Side-chain swaps in a nanobody against a Staphylococcus metal-dependent hydrolase

The starting design is a 112-residue nanobody (VHH) that sits against a largely helical surface of a metal-dependent hydrolase from Staphylococcus. All structures here are modelled, and every binding outcome is a prediction drawn from them rather than a measurement.

Target sequence, possibly a single domain: MQQSDVISAAKKYMESIHQNDYTGHDIAHVYRVTALAKSIAENEGVNDTLVIELACLLHDTVDEKVVDANKQYVELKSFLSSLSLSTEDQEHILFIINNMSYRNGKNDHVTLSLEGQIVRDADRLDAIGAIGVCTNISICRTLW

Starting binder: EVQLVESGGGLVQAGGSLRLSCVASGITLEDRSLAWYRQPPGNERDWVATILSSGPFYADSVKGRFTVSRDNAKNTLYLQMNSLEPEDTATYYCWDIDSNIWGQGTLVTVSS

Structure prediction before any mutation:
């Protein structure tokens, strides 16, 4: 299975999870986060973006606030195992998704990989609405 | 208890500069996702700047004029504001994105 086939399958899975989103808001969020993460990865010199892209596409497929969160997580693991991915990549993607938010209190010092930090940063940027006011991440960074 | 306290606001002439500070207690700001927002009188809060692991990001309206930075030794987030314009008049808020804690704000008034 080529990487483009893996990405396409993840897009379809994500869209099936969000199928009741009549406005397209949740799906649009996922695609914005994916595009932002790819831009950040380019600026960080990360050439292999497969883990980043899959983590972005799949990060909202489990809602830990609902009673069915464990079932949703089992379904996500099953989906990842159906792809032509190494066990290491599957575990890495799940680790990023599970550890990119601060659900359990004051301490969030889980060490994310560079890929995980990129995914988390992209999600934070979309949450604050930065896409509408900064159209080029490289230009935004040059002011640092 | 986590608290964020902004300071450094005040009245300034157009073209002037101010530096805002946001001092944290109850958390360490190092490696956290932090932002500045502002609320112009009678309007909604608008994003100004963010500091993340991958670097700082700015709203188009403040690029080249404002600089966000962090001093880990002082547990303080800064916003350096240069070339201030009357449209920059607002209450400025510090936000810890990761814990969703806001400060109480500091008022900046830019007179023409």
């Amino acid at each position: 299975m080529q990487q483009s086939d893996v990405i396409s399958a993840a897009k379809k899975y994500m869209e099936s999870i969000h199928q009741n989103d009549y406005t397209g808001h949740d799906i649009a969020h996922v695609y914005r986060v994916t595009a932002l993460a790819k831009s950040i990865a380019e600026n960080e010199g990360v050439n292999d973006t497969l883990v980043i892209e899959l983590a972005c596409l799949l990060h909202d497929t489990v809602d830990e606030k609902v009673v069915d969160a464990n079932k949703q997580y089992v379904e996500l693991k099953s989906f990842l195992s159906s792809l032509s991915l190494s066990t290491e990549d599957q575990e890495h993607i799940l680790f990023i998704i599970n550890n990119m938010s601060y659900r359990n209190g004051k301490n969030d010092h889980v060490t994310l990989s560079l890929e995980g930090q990129i995914v988390r940063d992209a999600d934070r940027l979309d949450a604050i609405g930065a896409i509408g006011v900064c159209t080029n991440i490289s230009i935004c960074r040059t002011l640092w | 208890e986590v608290q964020l306290v902004e300071s450094g606001g005040g009245l300034v002439q157009a073209g002037g500069s101010l530096r805002l500070s946001c001092v944290a207690s109850g958390i360490t700001l190092e490696d956290r996702s932090l932002a500045w927002y502002r609320q112009p009188p009678g309007n909604e809060r608008d994003w100004v700047a963010t500091i993340l692991s991958s670097g700082p990001f700015y709203a188009d309206s403040v690029k080249g004029r404002f600089t966000v930075s962090r001093d880990n030794a002082k547990n303080t987030l800064y916003l350096q504001m240069n070339s201030l314009e009357p449209e920059d008049t607002a209450t400025y808020y510090c936000w810890d994105i990761d814990s969703n804690i806001w400060g109480q704000g500091t008022l900046v008034t830019v007179s023409s």

Numbering runs sequentially along each chain, without an antibody scheme. The binder's W47, T50 and W95 gather around target I128. In CDR2, L52 lies against target D121, R124 and L125, while S53 and S54 hydrogen-bond to D121. Binder R32 and D98 form salt bridges with target D108 and R124, respectively.

Candidate 1. If we introduce F57Y, the model predicts tighter binding. This CDR2 ring rests on target L125 both before and after the swap, and the pose shifts. The added hydroxyl has no evident partner, so the contacts do not explain the gain. F57Y is carried forward in the running best.

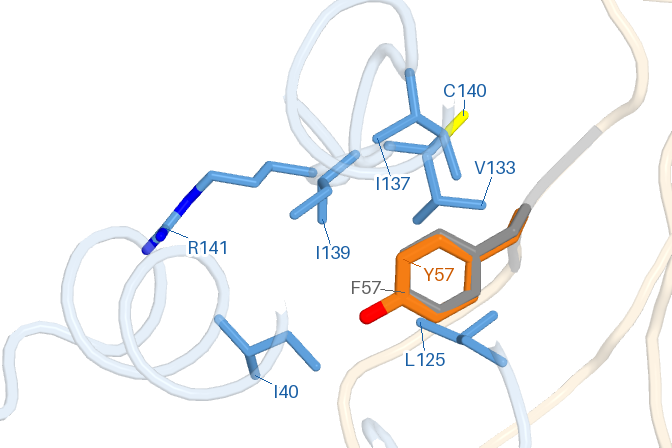
F57Y near target I40, L125 and V133, with the old side chain gray, the new one orange and target residues blue. Dashes in these pictures mark polar contacts in a single prediction; the description keeps to bonds found in a majority of the models.

Candidate 2. The I97V+D98G form is predicted to grip the target less tightly than the running best. In CDR3, I97 touches target R124 and I128, and D98 pairs with R124 and leans on Y102. After the swaps the binder docks differently, with V97 against target S81 and S82 and G98 lacking a stable partner. Losing the charge pair may unseat the loop, but the swaps are not separated here. Neither is kept.

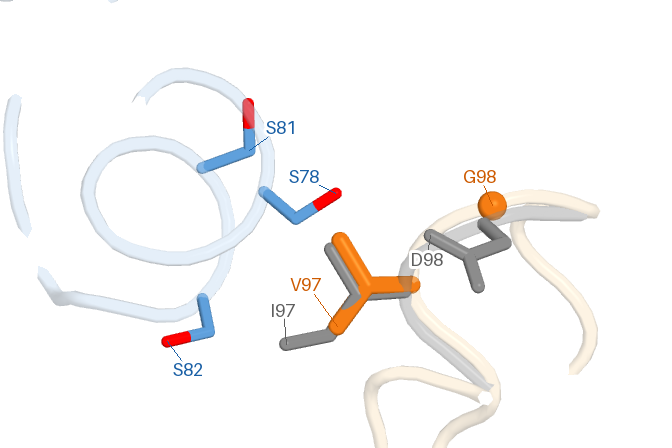
I97V+D98G near target S78, S81 and S82, with the old binder laid onto the new pose.

Candidate 3. For the S53D+I97V variant, predicted affinity rises. At CDR2 position 53, a hydrogen bond to target R120 becomes a salt bridge, and the backbone bond to D121 survives despite the neighbouring like charges. The smaller V97 keeps target I128 but leaves R124. As the pose shifts, binder D31 and R32 gain hydrogen bonds to target R124 and Y102, respectively. The new charge pair plausibly helps, though neither swap can be credited alone. Both enter the running best.

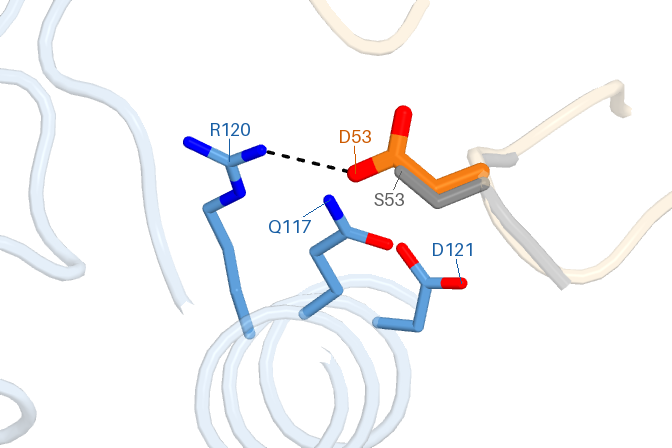
S53D with target Q117, R120 and D121.

Candidate 4. With S33D, the model predicts looser binding. The CDR1 serine rests against target R124, whereas aspartate forms salt bridges with both R120 and R124. The pose shifts, however, and the hydrogen bonds just gained by binder D31 and R32 disappear. These losses may outweigh both the new charge pairs and new contacts from binder Y57 to target I40 and D121. S33 stays.

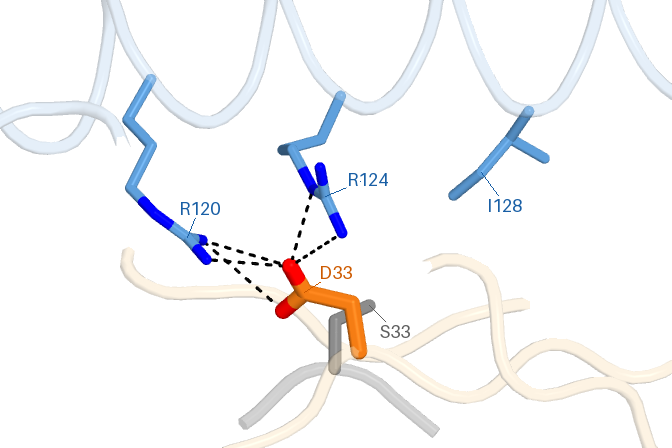
S33D with target R120, R124 and I128.

Candidate 5. The D53E form is expected to grip much less tightly. Aspartate bridges to target R120, touches Q117 and bonds to D121 through its backbone, while glutamate only grazes R120 and D121. The charge is unchanged, so the extra methylene probably puts the carboxylate out of register. D53 stays.

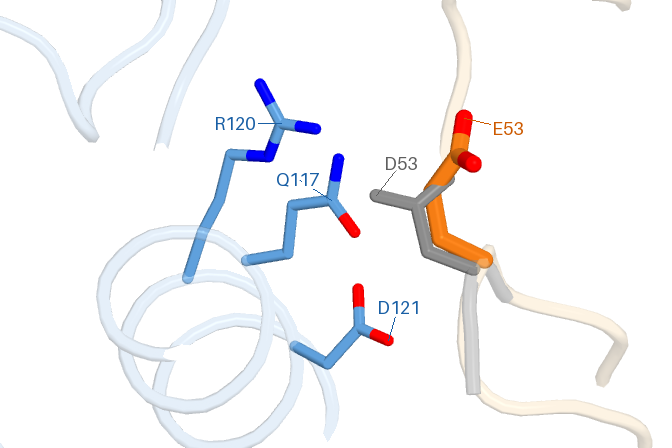
D53E with target Q117, R120 and D121.

Candidate 6. For S33Q+L52R, predicted affinity falls sharply. The model finds no reliable pose, so the new contacts are unknown. Both original residues lie against target R124, and L52 also covers D121 and L125. Larger side chains may crowd this spot, and arginine would bring positive charge beside R124. Both swaps are dropped.

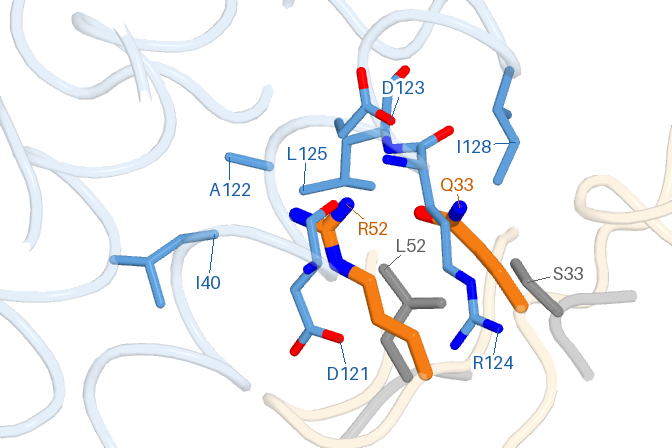
S33Q+L52R laid onto the earlier pose, near target D121, R124, L125 and I128.

Candidate 7. If we introduce D98G alone, the prediction is much looser binding. Glycine gives up the salt bridge to target R124 and only brushes Y102. The pose shifts, and binder W47 and Y57 lose target A130 and V133, respectively. The aspartate appears to help seat the wider interface, and it is retained.

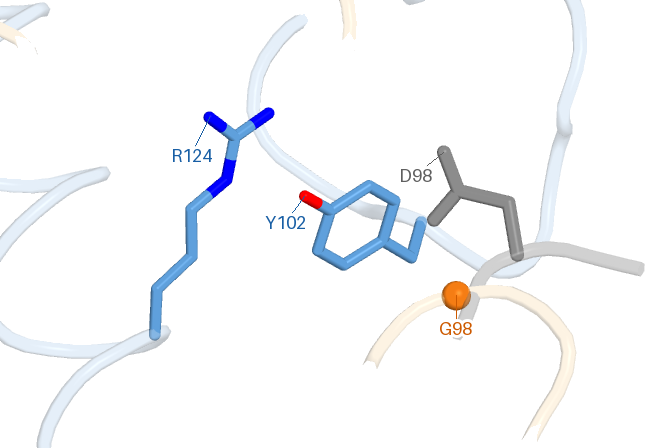
D98G with target Y102 and R124.

Candidate 8. The D98F form grips less tightly in the model. The ring lies against target Y102 and R124 but cannot form a salt bridge, and the shifted pose costs binder Y37 its packing on target I128. The penalty is smaller than for glycine alone, suggesting that bulk partly substitutes for the acid. D98 stays.

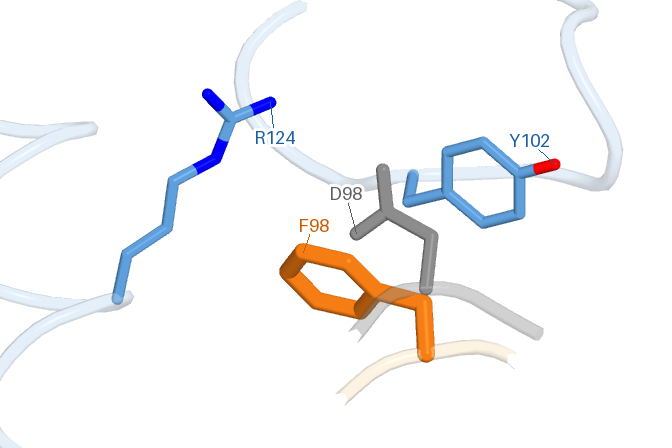
D98F with target Y102 and R124.

Candidate 9. For S33Y+Y57L, computed affinity drops steeply. Y33 reaches beyond target R124 to R120 and hydrogen-bonds to D121, while L57 keeps target L125 but loses V133. In the shifted pose, binder D31 loses its contacts with target D108 and R124. Added bulk at 33 or the missing ring at 57 could be responsible, and neither swap is kept.

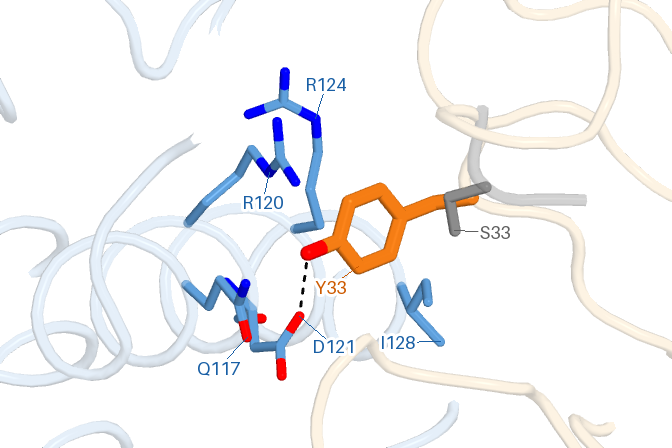
S33Y with target R120, D121 and R124.

Candidate 10. Introducing V97L+D98A loosens predicted binding. L97 touches target R124 instead of I128, and A98 holds no lasting contact in place of the salt bridge. The pose shifts, breaking the hydrogen bonds from binder D31 to target R124 and from R32 to target Y102. The result fits the other losses of D98, leaving leucine's own effect unresolved. The running best is unchanged.

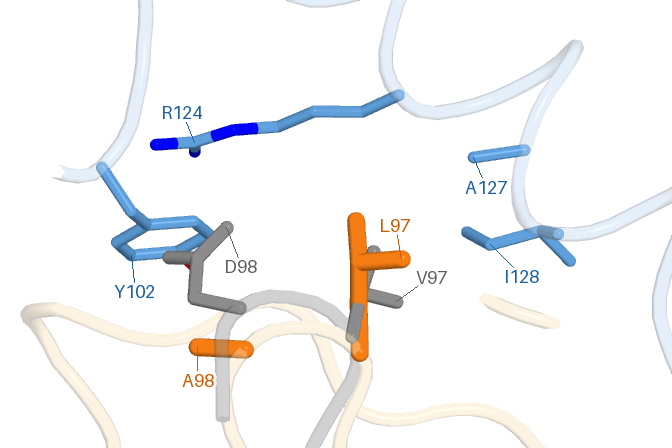
V97L+D98A with target Y102, R124 and I128.

Candidate 11. The T50W form is predicted to grip far less tightly. T50, in CDR2, sits against target I128 among other binder side chains, and tryptophan yields no dependable pose. The indole is probably too large for this space. T50 stays.

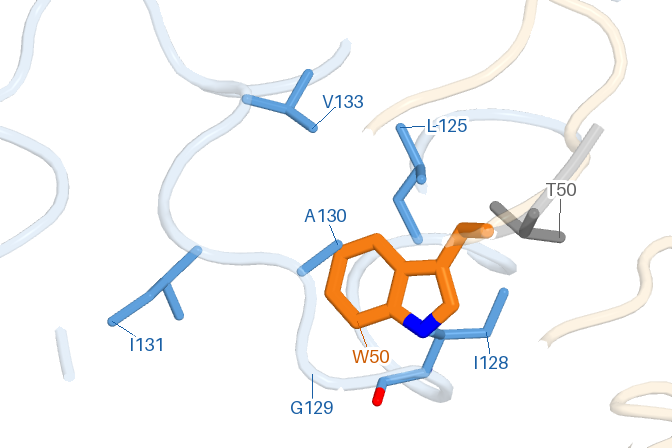
T50W laid onto the earlier pose, near target L125, I128 and V133.

Candidate 12. For L52H, predicted affinity falls markedly. Leucine spans target D121, R124 and L125, whereas the histidine variant cannot be placed with confidence. Together with the earlier arginine variant, this suggests that the site prefers an aliphatic side chain to a polar one. L52 stays.

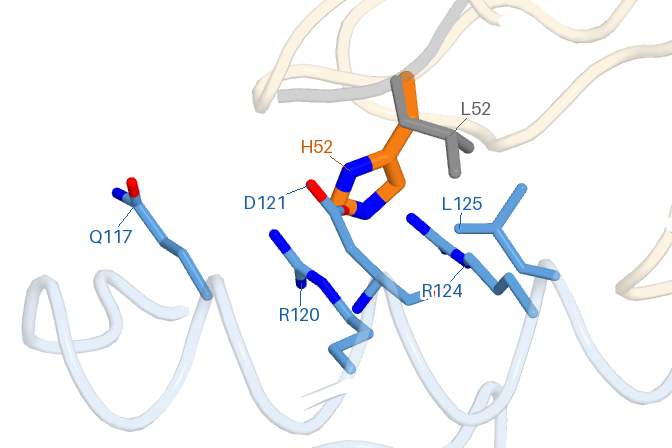
L52H laid onto the earlier pose, near target D121, R124 and L125.

Candidate 13. If we introduce D31G+D98S, we expect much looser binding. D31, in CDR1, hydrogen-bonds to target H109 and, through its backbone, to R124, although it lies near the like-charged D108. Replacing it along with D98 leaves no trustworthy pose. Losing D98 is already costly, so the share due to D31G is unknown. Both aspartates stay.

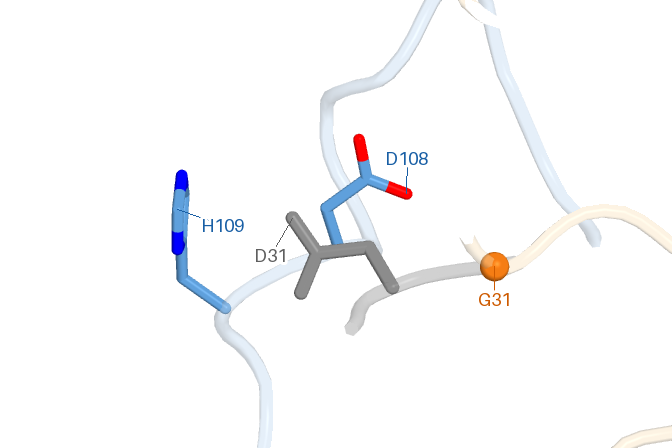
D31G with target D108 and H109.

Candidate 14. The S54V form is predicted to grip more tightly. This CDR2 position gives up its side-chain hydrogen bond to target D121 but keeps the backbone one, and valine nestles against E44, Q117, I118 and D121. As the pose shifts, binder Y57 gains target I40 and a hydrogen bond to D121. Similar Y57 contacts accompany S33D without a net gain, so valine's own packing is the likelier explanation. S54V joins the running best.

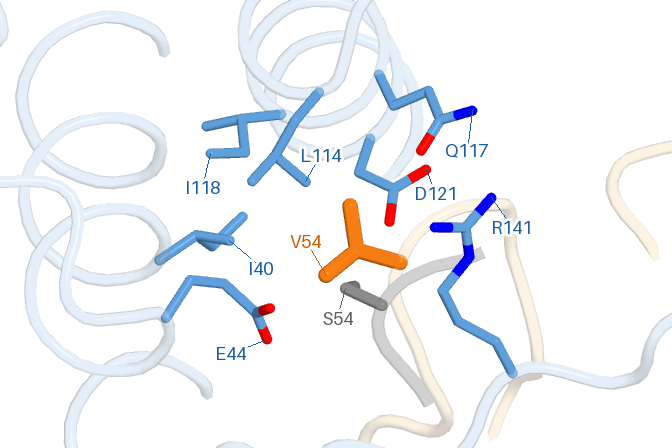
S54V with target E44, Q117, I118 and D121.

Candidate 15. For V54M+G55R, modelled affinity falls sharply. G55 only skims target D121, whereas R55 forms a salt bridge with E44 and a hydrogen bond to Q117. However, M54 keeps none of valine's contacts, and the shifted pose costs binder D53 its backbone bond to target D121. The longer side chains seem to displace CDR2, though their effects cannot be separated. Neither is kept.

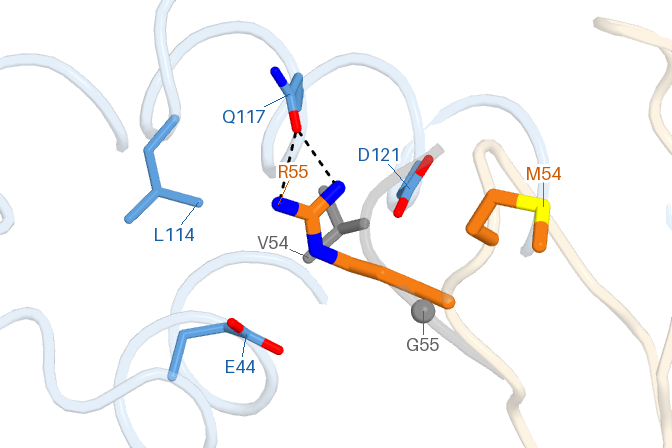
V54M+G55R near target E44, Q117 and D121, with the old binder laid onto the new pose.

The best design overall is candidate 14, carrying S53D+S54V+F57Y+I97V. Its interface is confidently modelled, and its predicted binding is far better than that of the start.

Final binder: EVQLVESGGGLVQAGGSLRLSCVASGITLEDRSLAWYRQPPGNERDWVATILDVGPYYADSVKGRFTVSRDNAKNTLYLQMNSLEPEDTATYYCWDVDSNIWGQGTLVTVSS

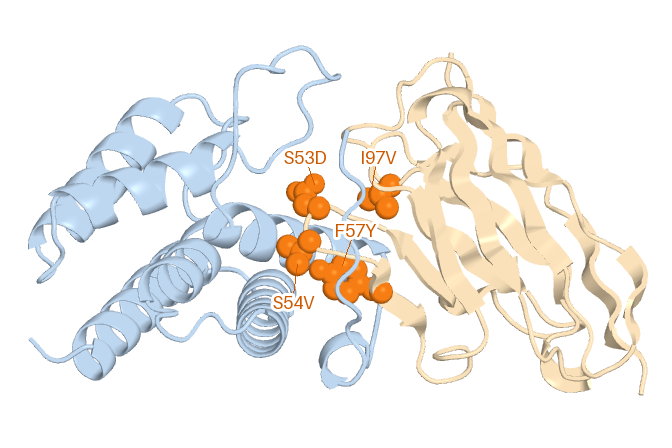
The final complex, with the target pale blue, the binder pale orange and side chains that differ from the start as orange spheres.

The predictions favor a binder that surrounds target I128 with Y37, W47, T50, W95 and V97, keeping position 50 small. Along target residues 117 to 125, they favor aliphatic leucine at binder position 52, a short acid at 53 facing R120, compact valine at 54 against I118, and tyrosine at 57 over I40, D121 and L125. Near target R124 and Y102, they favor a small serine at 33 and aspartate at 98. Every candidate lacking D98 is predicted to bind less well, although the final model shows only its contact with Y102, without the R124 salt bridge.

The predictions disfavor bulk at 50, polar replacements at 52, a longer acid at 53, and long side chains together at 54 and 55. Extra salt bridges bring no predicted benefit in the candidates where they come at the expense of existing CDR1 or CDR2 contacts.